Target, a DUF86 domain-containing protein: MRKEEIKNKITVTADSIEIVKENFPDSFKNFSDSGLIKDGIYKKIEFAIESIIDIFNIINSDLRLGVPEVEEDVLNNLRKNKIFNSNILGLVEEMKGFRNILVHRYGEINDKQAFETIKAGLKDFELIIEEIEDFLKKN

Starting nanobody, numbered sequentially along its chain: QLQLVESGGGLVQAGGSMRLSCAASGSISDHRMGWHRQAPGKQRELVAAILGDGTVYDDSVKGRFTISRDNTKNTVYLQMNSLKVEDTAVYYCARIRIWAIQDDNYWGQGTQVTVSS

Predicted starting complex, target first:
């Protein structure tokens, strides 16, 4: 298993989330008015979610859990083989939905909803990283 | 799909305690569960949430409220201590999907909590 590549992606994820925390406006008005800072926050969240998805792709491939035909197959393979608990996989599934909006519907994003989502959800990245780190210790 | 029924609300004096319960029609072990409240004329706000062993609280209730759950009974609890008049609201149990922008929370019908001075 490509543990060093996974560890590097964990570091990149954690660094991206720390940058978001350090720059996160204390109100929606300031977020809405922040210009490039808002765009940078969206990009860092997109990147953090992508890095988590990449880690799961690596684990699926290296444990030979099955060749995915669609993106959903990786999470389903991990769930069926009990690699991670269902609540963590559920968080990642929700994050993929949010990331798809950032990637494909950026001009249509509801900034108010996104602000509240990111504000409430930043701690979820810590939970996911902890589960991946625990997995690496056992494998 | 998942049905949620709140109970335990009522009238209580300031400084008092109250415990809310939320019975779910199915398994809650893999879900983020939580409590929102809505005071008259205010927007619904998150009070507390639980996922696995992890909990989060609104700053206004930290140290006074405790969320817990019993997965064998599919029940979520909110222990409310040192109640203030500002805590007066309808309290809703919900399955919370933070990253879902479409606001797909499953709500109970709510239970009224009234704190008198």
């Amino acid at each position: 298993m490509r543990k060093e590549e996974i560890k590097n992606k964990i570091t990149v994820t954690a660094d991206s989330i720390e940058i978001v925390k350090e720059n996160f406006p204390d109100s929606f008005k300031n977020f809405s008015d922040s210009g490039l800072i808002k765009d940078g926050i969206y990009k860092k969240i997109e990147f953090a979610i992508e890095s988590i998805i990449d880690i799961f792709n690596i684990i699926n491939s290296d444990l030979r859990l099955g060749v995915p035909e669609v993106e959903e197959d990786v999470l389903n393979n991990l769930r069926k083989n009990k690699i991670f608990n269902s609540n963590i996989l559920g968080l990642v599934e929700e994050m993929k939905g949010f990331r798809n909006i950032l990637v494909h519907r950026y001009g249509e994003i509801n900034d108010k909803q996104a602000f509240e989502t990111i504000k409430a959800g930043l701690k979820d990245f810590e939970l996911i990283i902890e589960e991946i780190e625990d997995f690496l210790k056992k494998n | 799909q998942l049905q949620l029924v709140e109970s335990g609300g009522g009238l209580v004096q300031a400084g008092g305690s109250m415990r809310l319960s939320c019975a779910a029609s199915g398994s809650i072990s893999d879900h983020r569960m939580g409590w929102h409240r809505q005071a008259p004329g205010k927007q619904r706000e998150l009070v507390a949430a639980i996922l696995g062993d992890g909990t989060v609280y609104d700053d206004s209730v930290k140290g006074r409220f405790t969320i817990s759950r019993d997965n064998t009974k599919n029940t979520v609890y909110l222990q409310m201590n040192s109640l203030k008049v500002e805590d007066t609201a309808v309290y809703y149990c919900a399955r919370i999907r933070i990253w879902a922008i479409q606001d797909d929370n499953y709500w109970g019908q709510g239970t009224q909590v009234t704190v008198s001075s």

All structures here were modeled, so every effect on binding is a prediction rather than a measurement.

## Trial 1: Positions 32, 51, 98 and 101

The starting binder received R32->Q, L51->Y, I98->L and I101->F. Its R32 had formed a salt bridge with target D124, and L51 had rested against target N87 and L91. In CDR3, I98 had touched target A120, while I101 had met the target's F98, I101 and Q113.

Predicted affinity fell, and the variant could not be placed reliably on the target. Removing the charge opposite D124 may have contributed, but the four mutations could not be separated.

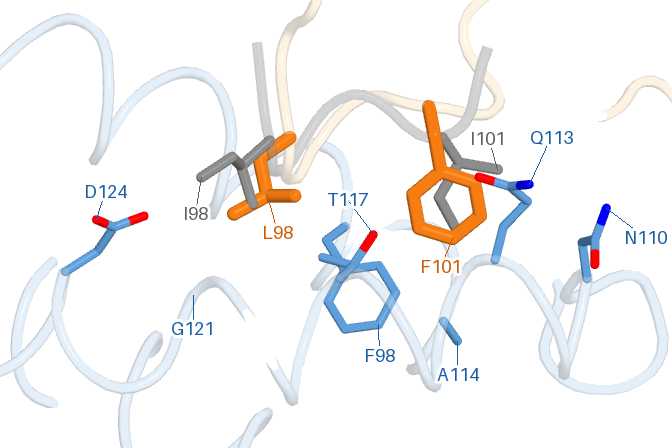
Binder I101->F and I98->L near target F98, Q113 and T117, with old side chains gray, new ones orange and target residues blue. In every panel, a dashed line is a polar contact in that particular model; only those that persist from model to model count as bonds in the text.

## Trial 2: Positions 52, 53, 100 and 101

This trial combined G52->L and D53->G in CDR2 with A100->L and I101->G in CDR3. Binder G52 had grazed target N87, D53 and A100 had lacked steady partners, and I101 had covered the patch around target F98.

The variant scored below the starting design and had no dependable pose. Glycine at 101 plausibly left that hydrophobic patch uncovered.

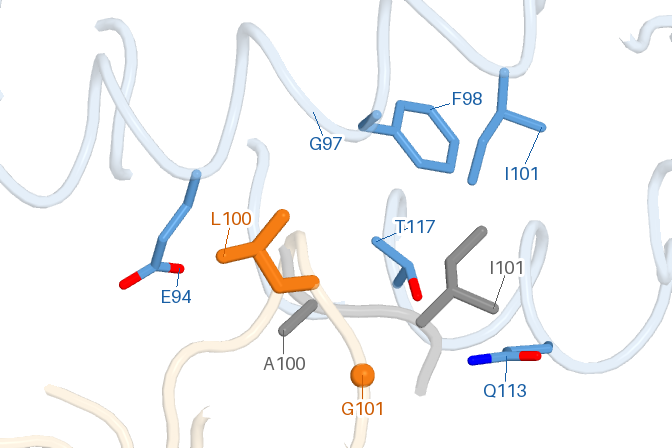
Binder I101->G and A100->L beside target E94, F98, I101 and Q113.

## Trial 3: Positions 30, 51, 99 and 101

The mutations were D30->Y, L51->T, W99->L and I101->T. Binder D30 had touched target S86, while L51 and I101 had lain by target L91 and F98, respectively. W99 had nestled among target E94, M95, F98, T117, G121 and F125 and hydrogen-bonded to D124.

Predicted affinity fell sharply, leaving the binding arrangement uncertain. Leucine has neither tryptophan's broad ring nor its side-chain hydrogen-bond donor, making W99->L a likely, though unisolated, cause.

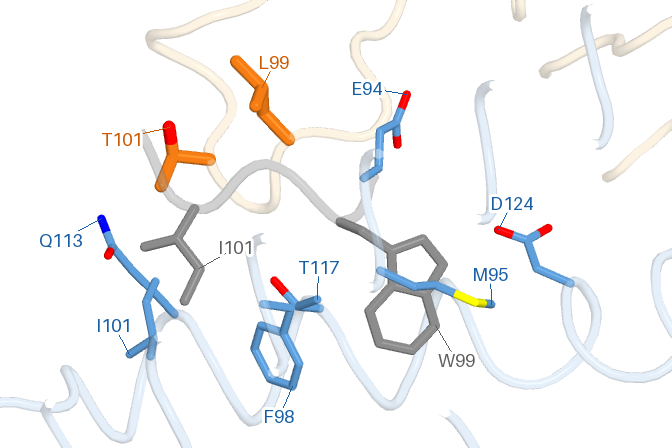
Binder W99->L and I101->T, laid onto the earlier pose, near target M95, F98 and D124.

## Trial 4: Positions 51 and 97

L51->V shortened the binder side chain facing target N87 and L91, and R97->N replaced an arginine that had leaned on target E94.

The variant scored about level with the starting design, which remained the best design so far. V51 kept only the L91 contact, and N97 still touched E94. A positive charge at 97 therefore seemed dispensable, despite the acidic neighbor.

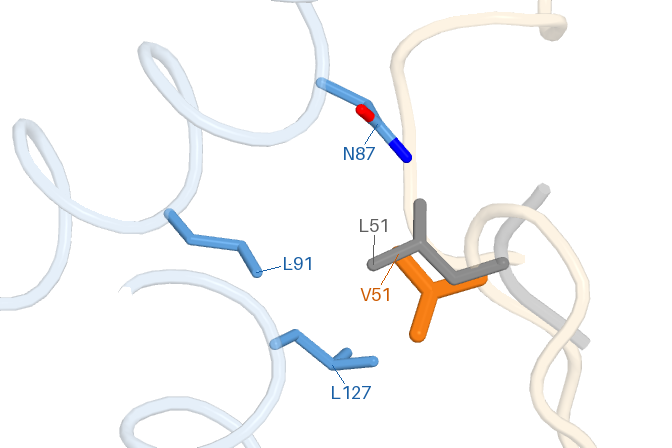
Binder L51->V with target N87, L91 and L127.

## Trial 5: Positions 32, 52, 97 and 101

R32->Y, G52->Y, R97->K and I101->L were made together. In that order, the old binder residues had paired with target D124, brushed N87, touched E94 and covered the F98 patch.

This design scored far below the start, with no trustworthy pose. The mutations at 97 and 101 were conservative, so the lost charge at 32 or the added bulk at 52 seemed likelier explanations.

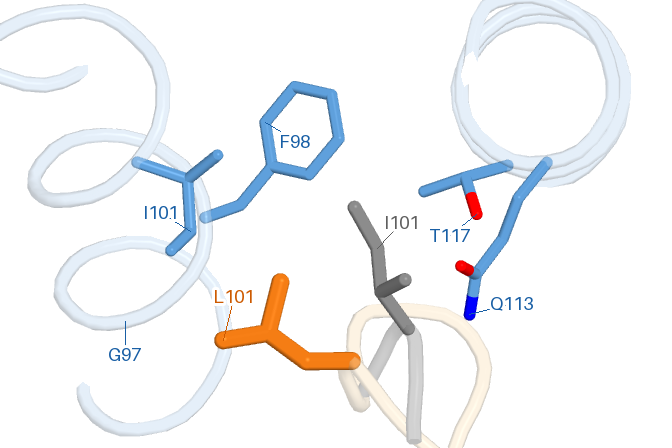
Binder I101->L near target F98, I101 and Q113.

## Trial 6: Positions 30 and 100

D30->S altered the CDR1 residue resting on target S86, and A100->P altered a CDR3 residue with no lasting target contact.

Predicted affinity fell, and no clear binding arrangement emerged. Proline restricts the backbone and may have distorted the loop beside binder W99, although the serine could also have mattered.

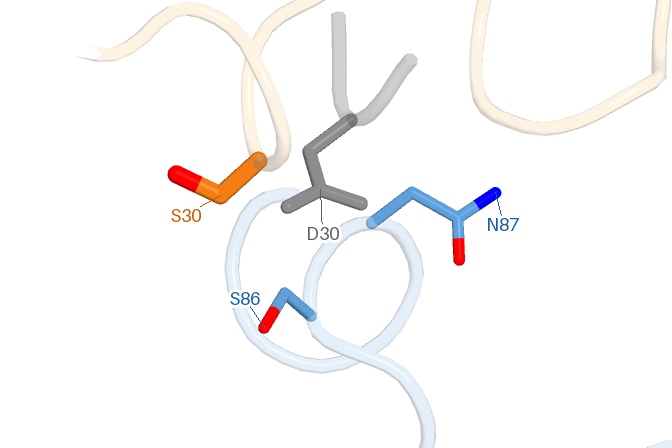
Binder D30->S beside target S86 and N87.

## Trial 7: Positions 32, 51, 97 and 99

The binder took R32->Y, L51->M, R97->H and W99->Y. R32 and W99 had both bonded to target D124, with W99 also lodged among helical residues including M95 and F125. L51 had contacted target N87 and L91, and R97 had contacted E94.

A large fall in predicted affinity followed, and the new contacts could not be established. Tyrosine is aromatic but differs from tryptophan in shape and donor position, and replacing both partners of D124 at once was probably costly.

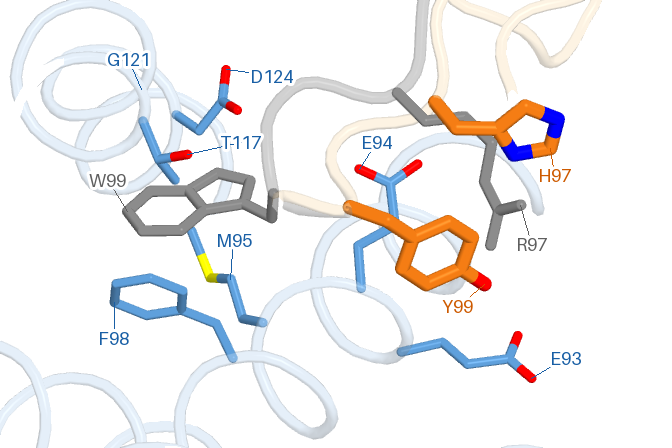
Binder W99->Y and R97->H, overlaid on the earlier pose, with target E94, M95, F98 and D124.

## Trial 8: Positions 32 and 51

R32->K changed the binder's salt-bridge partner for target D124, and L51->M changed the residue against target N87 and L91.

Although charge and hydrophobicity were preserved, the variant scored below the start and lacked a reliable pose. D124 may favor the reach and forked hydrogen bonding of arginine, but methionine's part was not tested separately.

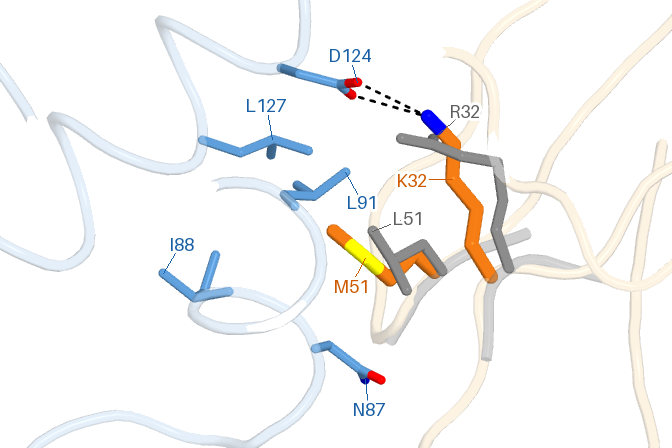
Binder L51->M and R32->K with target N87, L91 and D124.

## Trial 9: Positions 56 and 102

V56->A in CDR2 and Q102->G in CDR3 trimmed two binder residues that had made no consistent contact with the target.

Predicted affinity rose, and this became the best design so far. A56 still had no steady partner, and G102 only skimmed target Q113, so these contacts did not explain the gain. Glycine may have let CDR3 settle more comfortably.

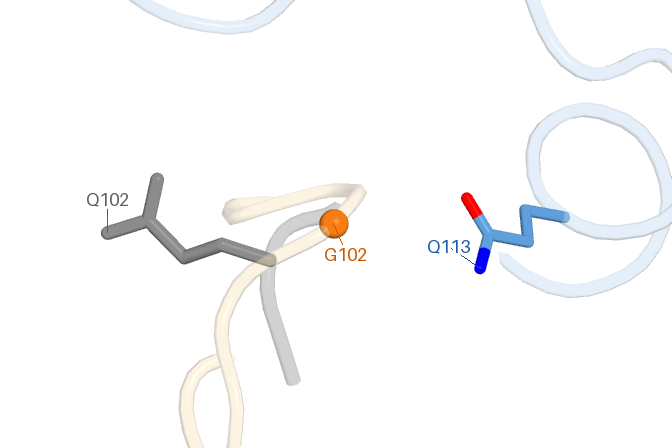
Binder Q102->G next to target Q113.

## Trial 10: Positions 52 and 100

G52->L and A100->S were added to the trial 9 design. Binder G52 had just reached target N87, while A100 had no regular contact.

The result scored below the best design so far. L52 lay against target N87, L91 and L127, but binder L51 lost its hold on N87 and L91, and S100 found no partner. The neighboring leucines appeared to compete for one surface.

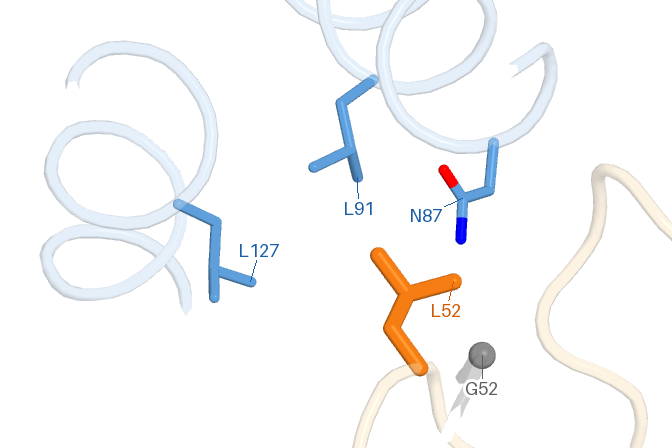
Binder G52->L with target N87, L91 and L127.

## Trial 11: Positions 96, 100 and 101

CDR3 received I96->L, A100->G and I101->L. Binder I96 had grazed target E94, A100 had remained unengaged, and I101 had touched the target's F98, I101, Q113 and A114.

Predicted affinity fell. Contacts at 96 and 100 were unchanged, and L101 kept the same neighbors while adding a backbone hydrogen bond to target Q113. Binder I98 gained a backbone hydrogen bond to target E94 and W99 reached target I118, but D30 lost a hydrogen bond to target S86. These mostly added contacts did not account for the fall; glycines at both 100 and 102 may have made the loop too flexible.

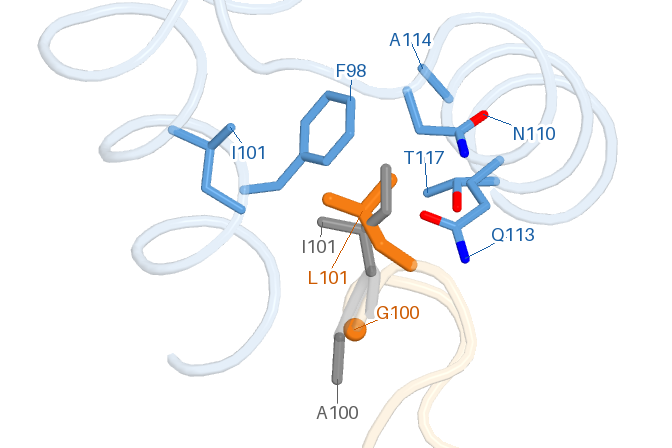
Binder I101->L and A100->G near target F98, I101, Q113 and A114.

## Trial 12: Positions 54, 97, 101 and 104

The mutations were G54->N, R97->F, I101->L and D104->N. Binder G54 and D104 had lacked stable contacts, R97 had leaned on target E94, and I101 had occupied the patch around target F98.

This variant scored above the trial 9 design, and all four mutations were carried forward. N54 reached target L127, F97 stayed against E94, L101 added target I109, and N104 remained unengaged. Binder I98 gained a backbone hydrogen bond to E94. Broader packing may have helped, but that bond and L101 had also appeared in trial 11, so neither guaranteed a gain.

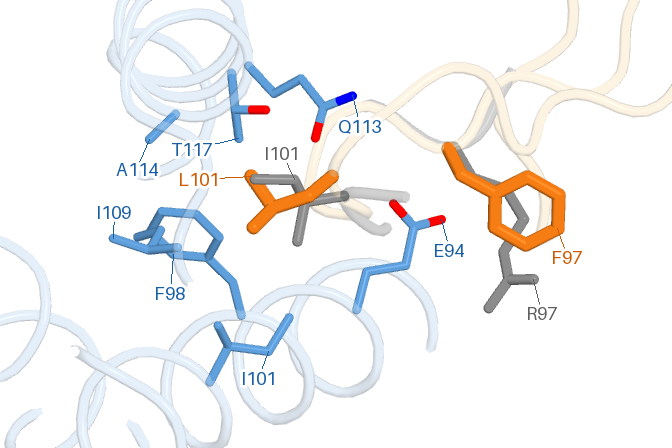
Binder I101->L and R97->F with target E94, F98, I109 and Q113.

## Trial 13: Positions 31, 51 and 103

H31->D, L51->Y and D103->G came next. Of the old binder residues, only L51 had held steady contacts, with target N87 and L91.

Predicted affinity fell far below that of the trial 12 design. Y51 kept both contacts and hydrogen-bonded to the N87 backbone, but binder N54 lost target L127. The larger ring may have displaced CDR2 at a cost the new bond could not repay.

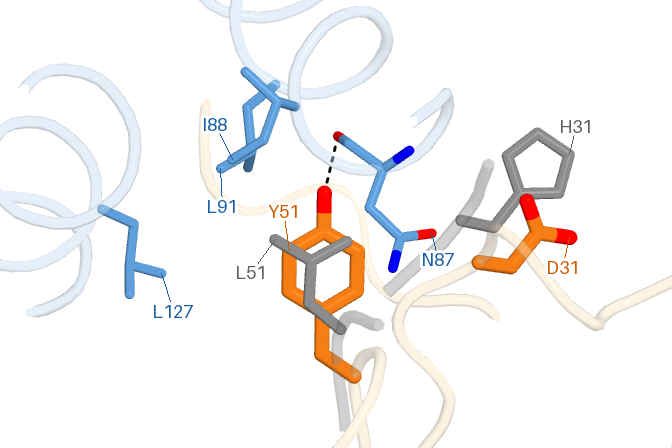
Binder L51->Y and H31->D near target N87, L91 and L127.

## Trial 14: Positions 30 and 99

D30->T replaced the binder residue at target S86. W99->R replaced the ring that had sat among target M95, F98 and F125 and bonded to D124.

The variant scored far below the best design so far and could not be positioned with confidence. Arginine could in principle pair with D124, but its charge probably suited the largely hydrophobic pocket poorly. Every variant lacking W99 had now fared badly, though each carried other mutations.

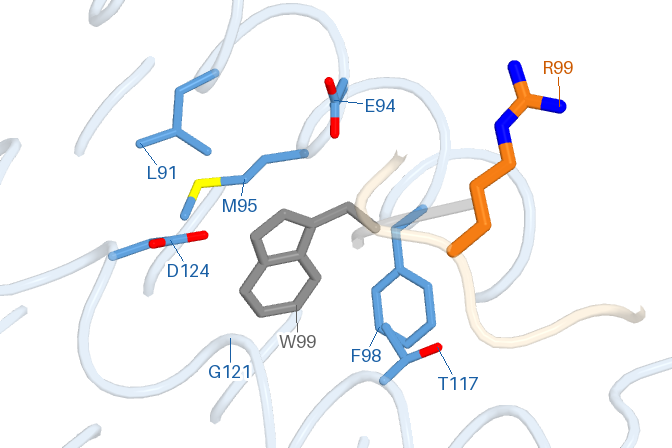
Binder W99->R, placed on the earlier pose, among target M95, F98, G121 and D124.

## Trial 15: Positions 29 and 51

S29->R was paired with L51->Y. Binder S29 had lightly touched target N87, and L51 had rested on N87 and L91.

Predicted affinity fell steeply. R29 found no steady partner, while binder D30 gained contact with N87. Y51 bonded to the N87 backbone and touched target N87, L91 and L127, but binder N54 again lost L127. The repeat suggested that tyrosine fitted poorly in this arrangement of CDR2.

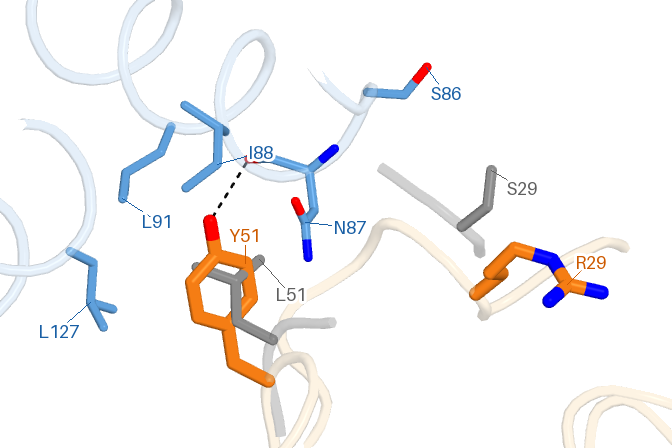
Binder L51->Y and S29->R with target S86, N87, L91 and L127.

## Trial 16: Positions 52 and 96

G52->L and I96->V changed two binder residues that had made only glancing contacts, with target N87 and E94, respectively.

The pair scored below the best design so far. L52 pressed more fully against N87, and V96 still skimmed E94. These contacts offered no clear explanation, although leucine at 52 had also accompanied falls in trials 2 and 10.

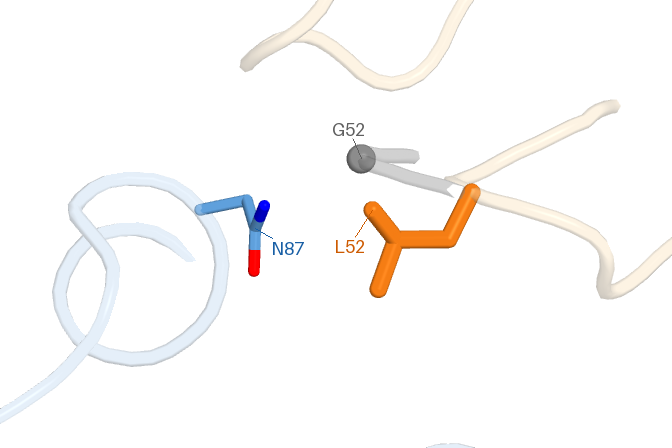
Binder G52->L beside target N87.

## Trial 17: Positions 30 and 51

This trial joined D30->N with L51->Y. Binder D30 had lain against target S86, and L51 against N87 and L91.

The fall in predicted affinity was large. N30 touched S86 and N87, and Y51 hydrogen-bonded to both the backbone and side chain of N87 while contacting L91 and L127. However, binder N54 lost target L127, and L101 lost target A114. Extra bonds around N87 apparently did not offset a poorer fit elsewhere.

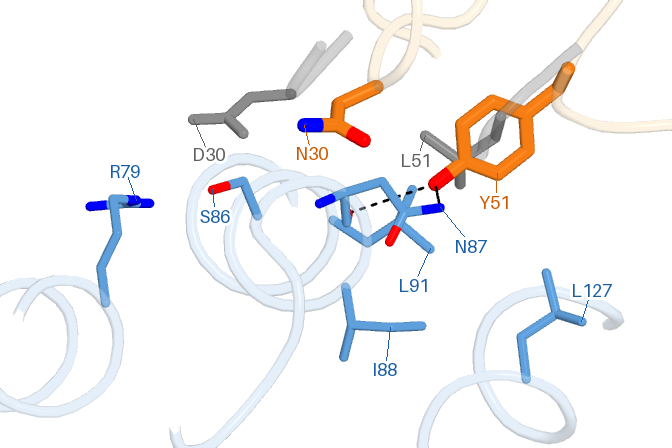
Binder L51->Y and D30->N near target S86, N87, L91 and L127.

## Trial 18: Positions 51, 52 and 56

CDR2 received L51->Y, G52->L and A56->V, the last restoring the starting valine. Binder L51 had touched target N87 and L91, G52 had brushed N87, and A56 had no steady partner.

Predicted affinity rose far above that of the trial 12 design, and the mutations were kept. Y51 and L52 both settled on target L127 rather than N87, and V56 met target A120. Binder R32 added a hydrogen bond to the A120 backbone. The framework also engaged, with a salt bridge from E45 to target K112 and a backbone hydrogen bond from L46 to target E116. Binder D30, N54 and L101 lost their contacts with target S86, L127 and I101, respectively.

Y51 and L52 had each appeared only in losing variants before. Together, and with V56, they seemed to shift the nanobody onto a broader stretch of the target's helical surface, though no single mutation could be credited.

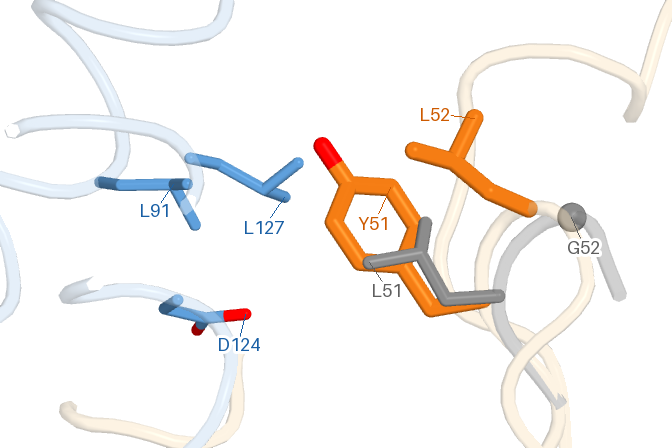
Binder L51->Y and G52->L near target L91, D124 and L127, with the old binder laid onto the new pose.

## The final design and what the target favors

Trial 18 gave the best design overall: QLQLVESGGGLVQAGGSMRLSCAASGSISDHRMGWHRQAPGKQRELVAAIYLDNTVYDDSVKGRFTISRDNTKNTVYLQMNSLKVEDTAVYYCARIFIWALGDNNYWGQGTQVTVSS

It carried L51->Y, G52->L, G54->N, R97->F, I101->L, Q102->G and D104->N, and it scored far above the start with a confidently modeled interface.

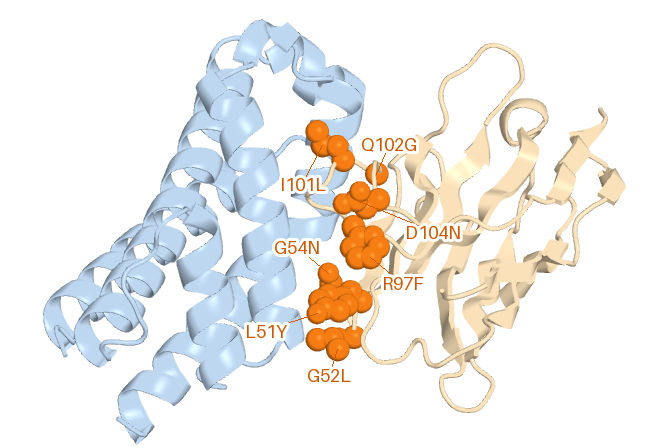
The whole final complex, with the target pale blue, the binder pale orange and side chains that differ from the start shown as orange spheres.

The predictions favored an interface built around tryptophan at binder 99, set among target I45, M95, F98 and F125, and arginine at 32, both bonding to target D124. Around that core they favored aliphatic side chains at 98 and 101, against target A120 and F98, and backbone hydrogen bonds from CDR3 to target E94 and T117. Position 97 needed no positive charge, and glycine at 102 was part of one gain.

In CDR2, they favored tyrosine at 51, leucine at 52 and valine at 56 as a set, covering target L127 and A120. Polar contacts surrounded this packing: binder N54 bonded to target K123, the backbones of L46 and Y57 bonded to target E116 and K119, and acidic E45 and D58 paired with target K112.

The predictions disfavored variants that replaced binder W99 or R32, or that introduced Y51 or L52 without the rest of the set. Variants altering D30 or A100 also lost, always alongside other mutations. Extra hydrogen bonds to target N87 brought no evident benefit; the highest predicted affinity came with broad coverage of the target from K112 to L127.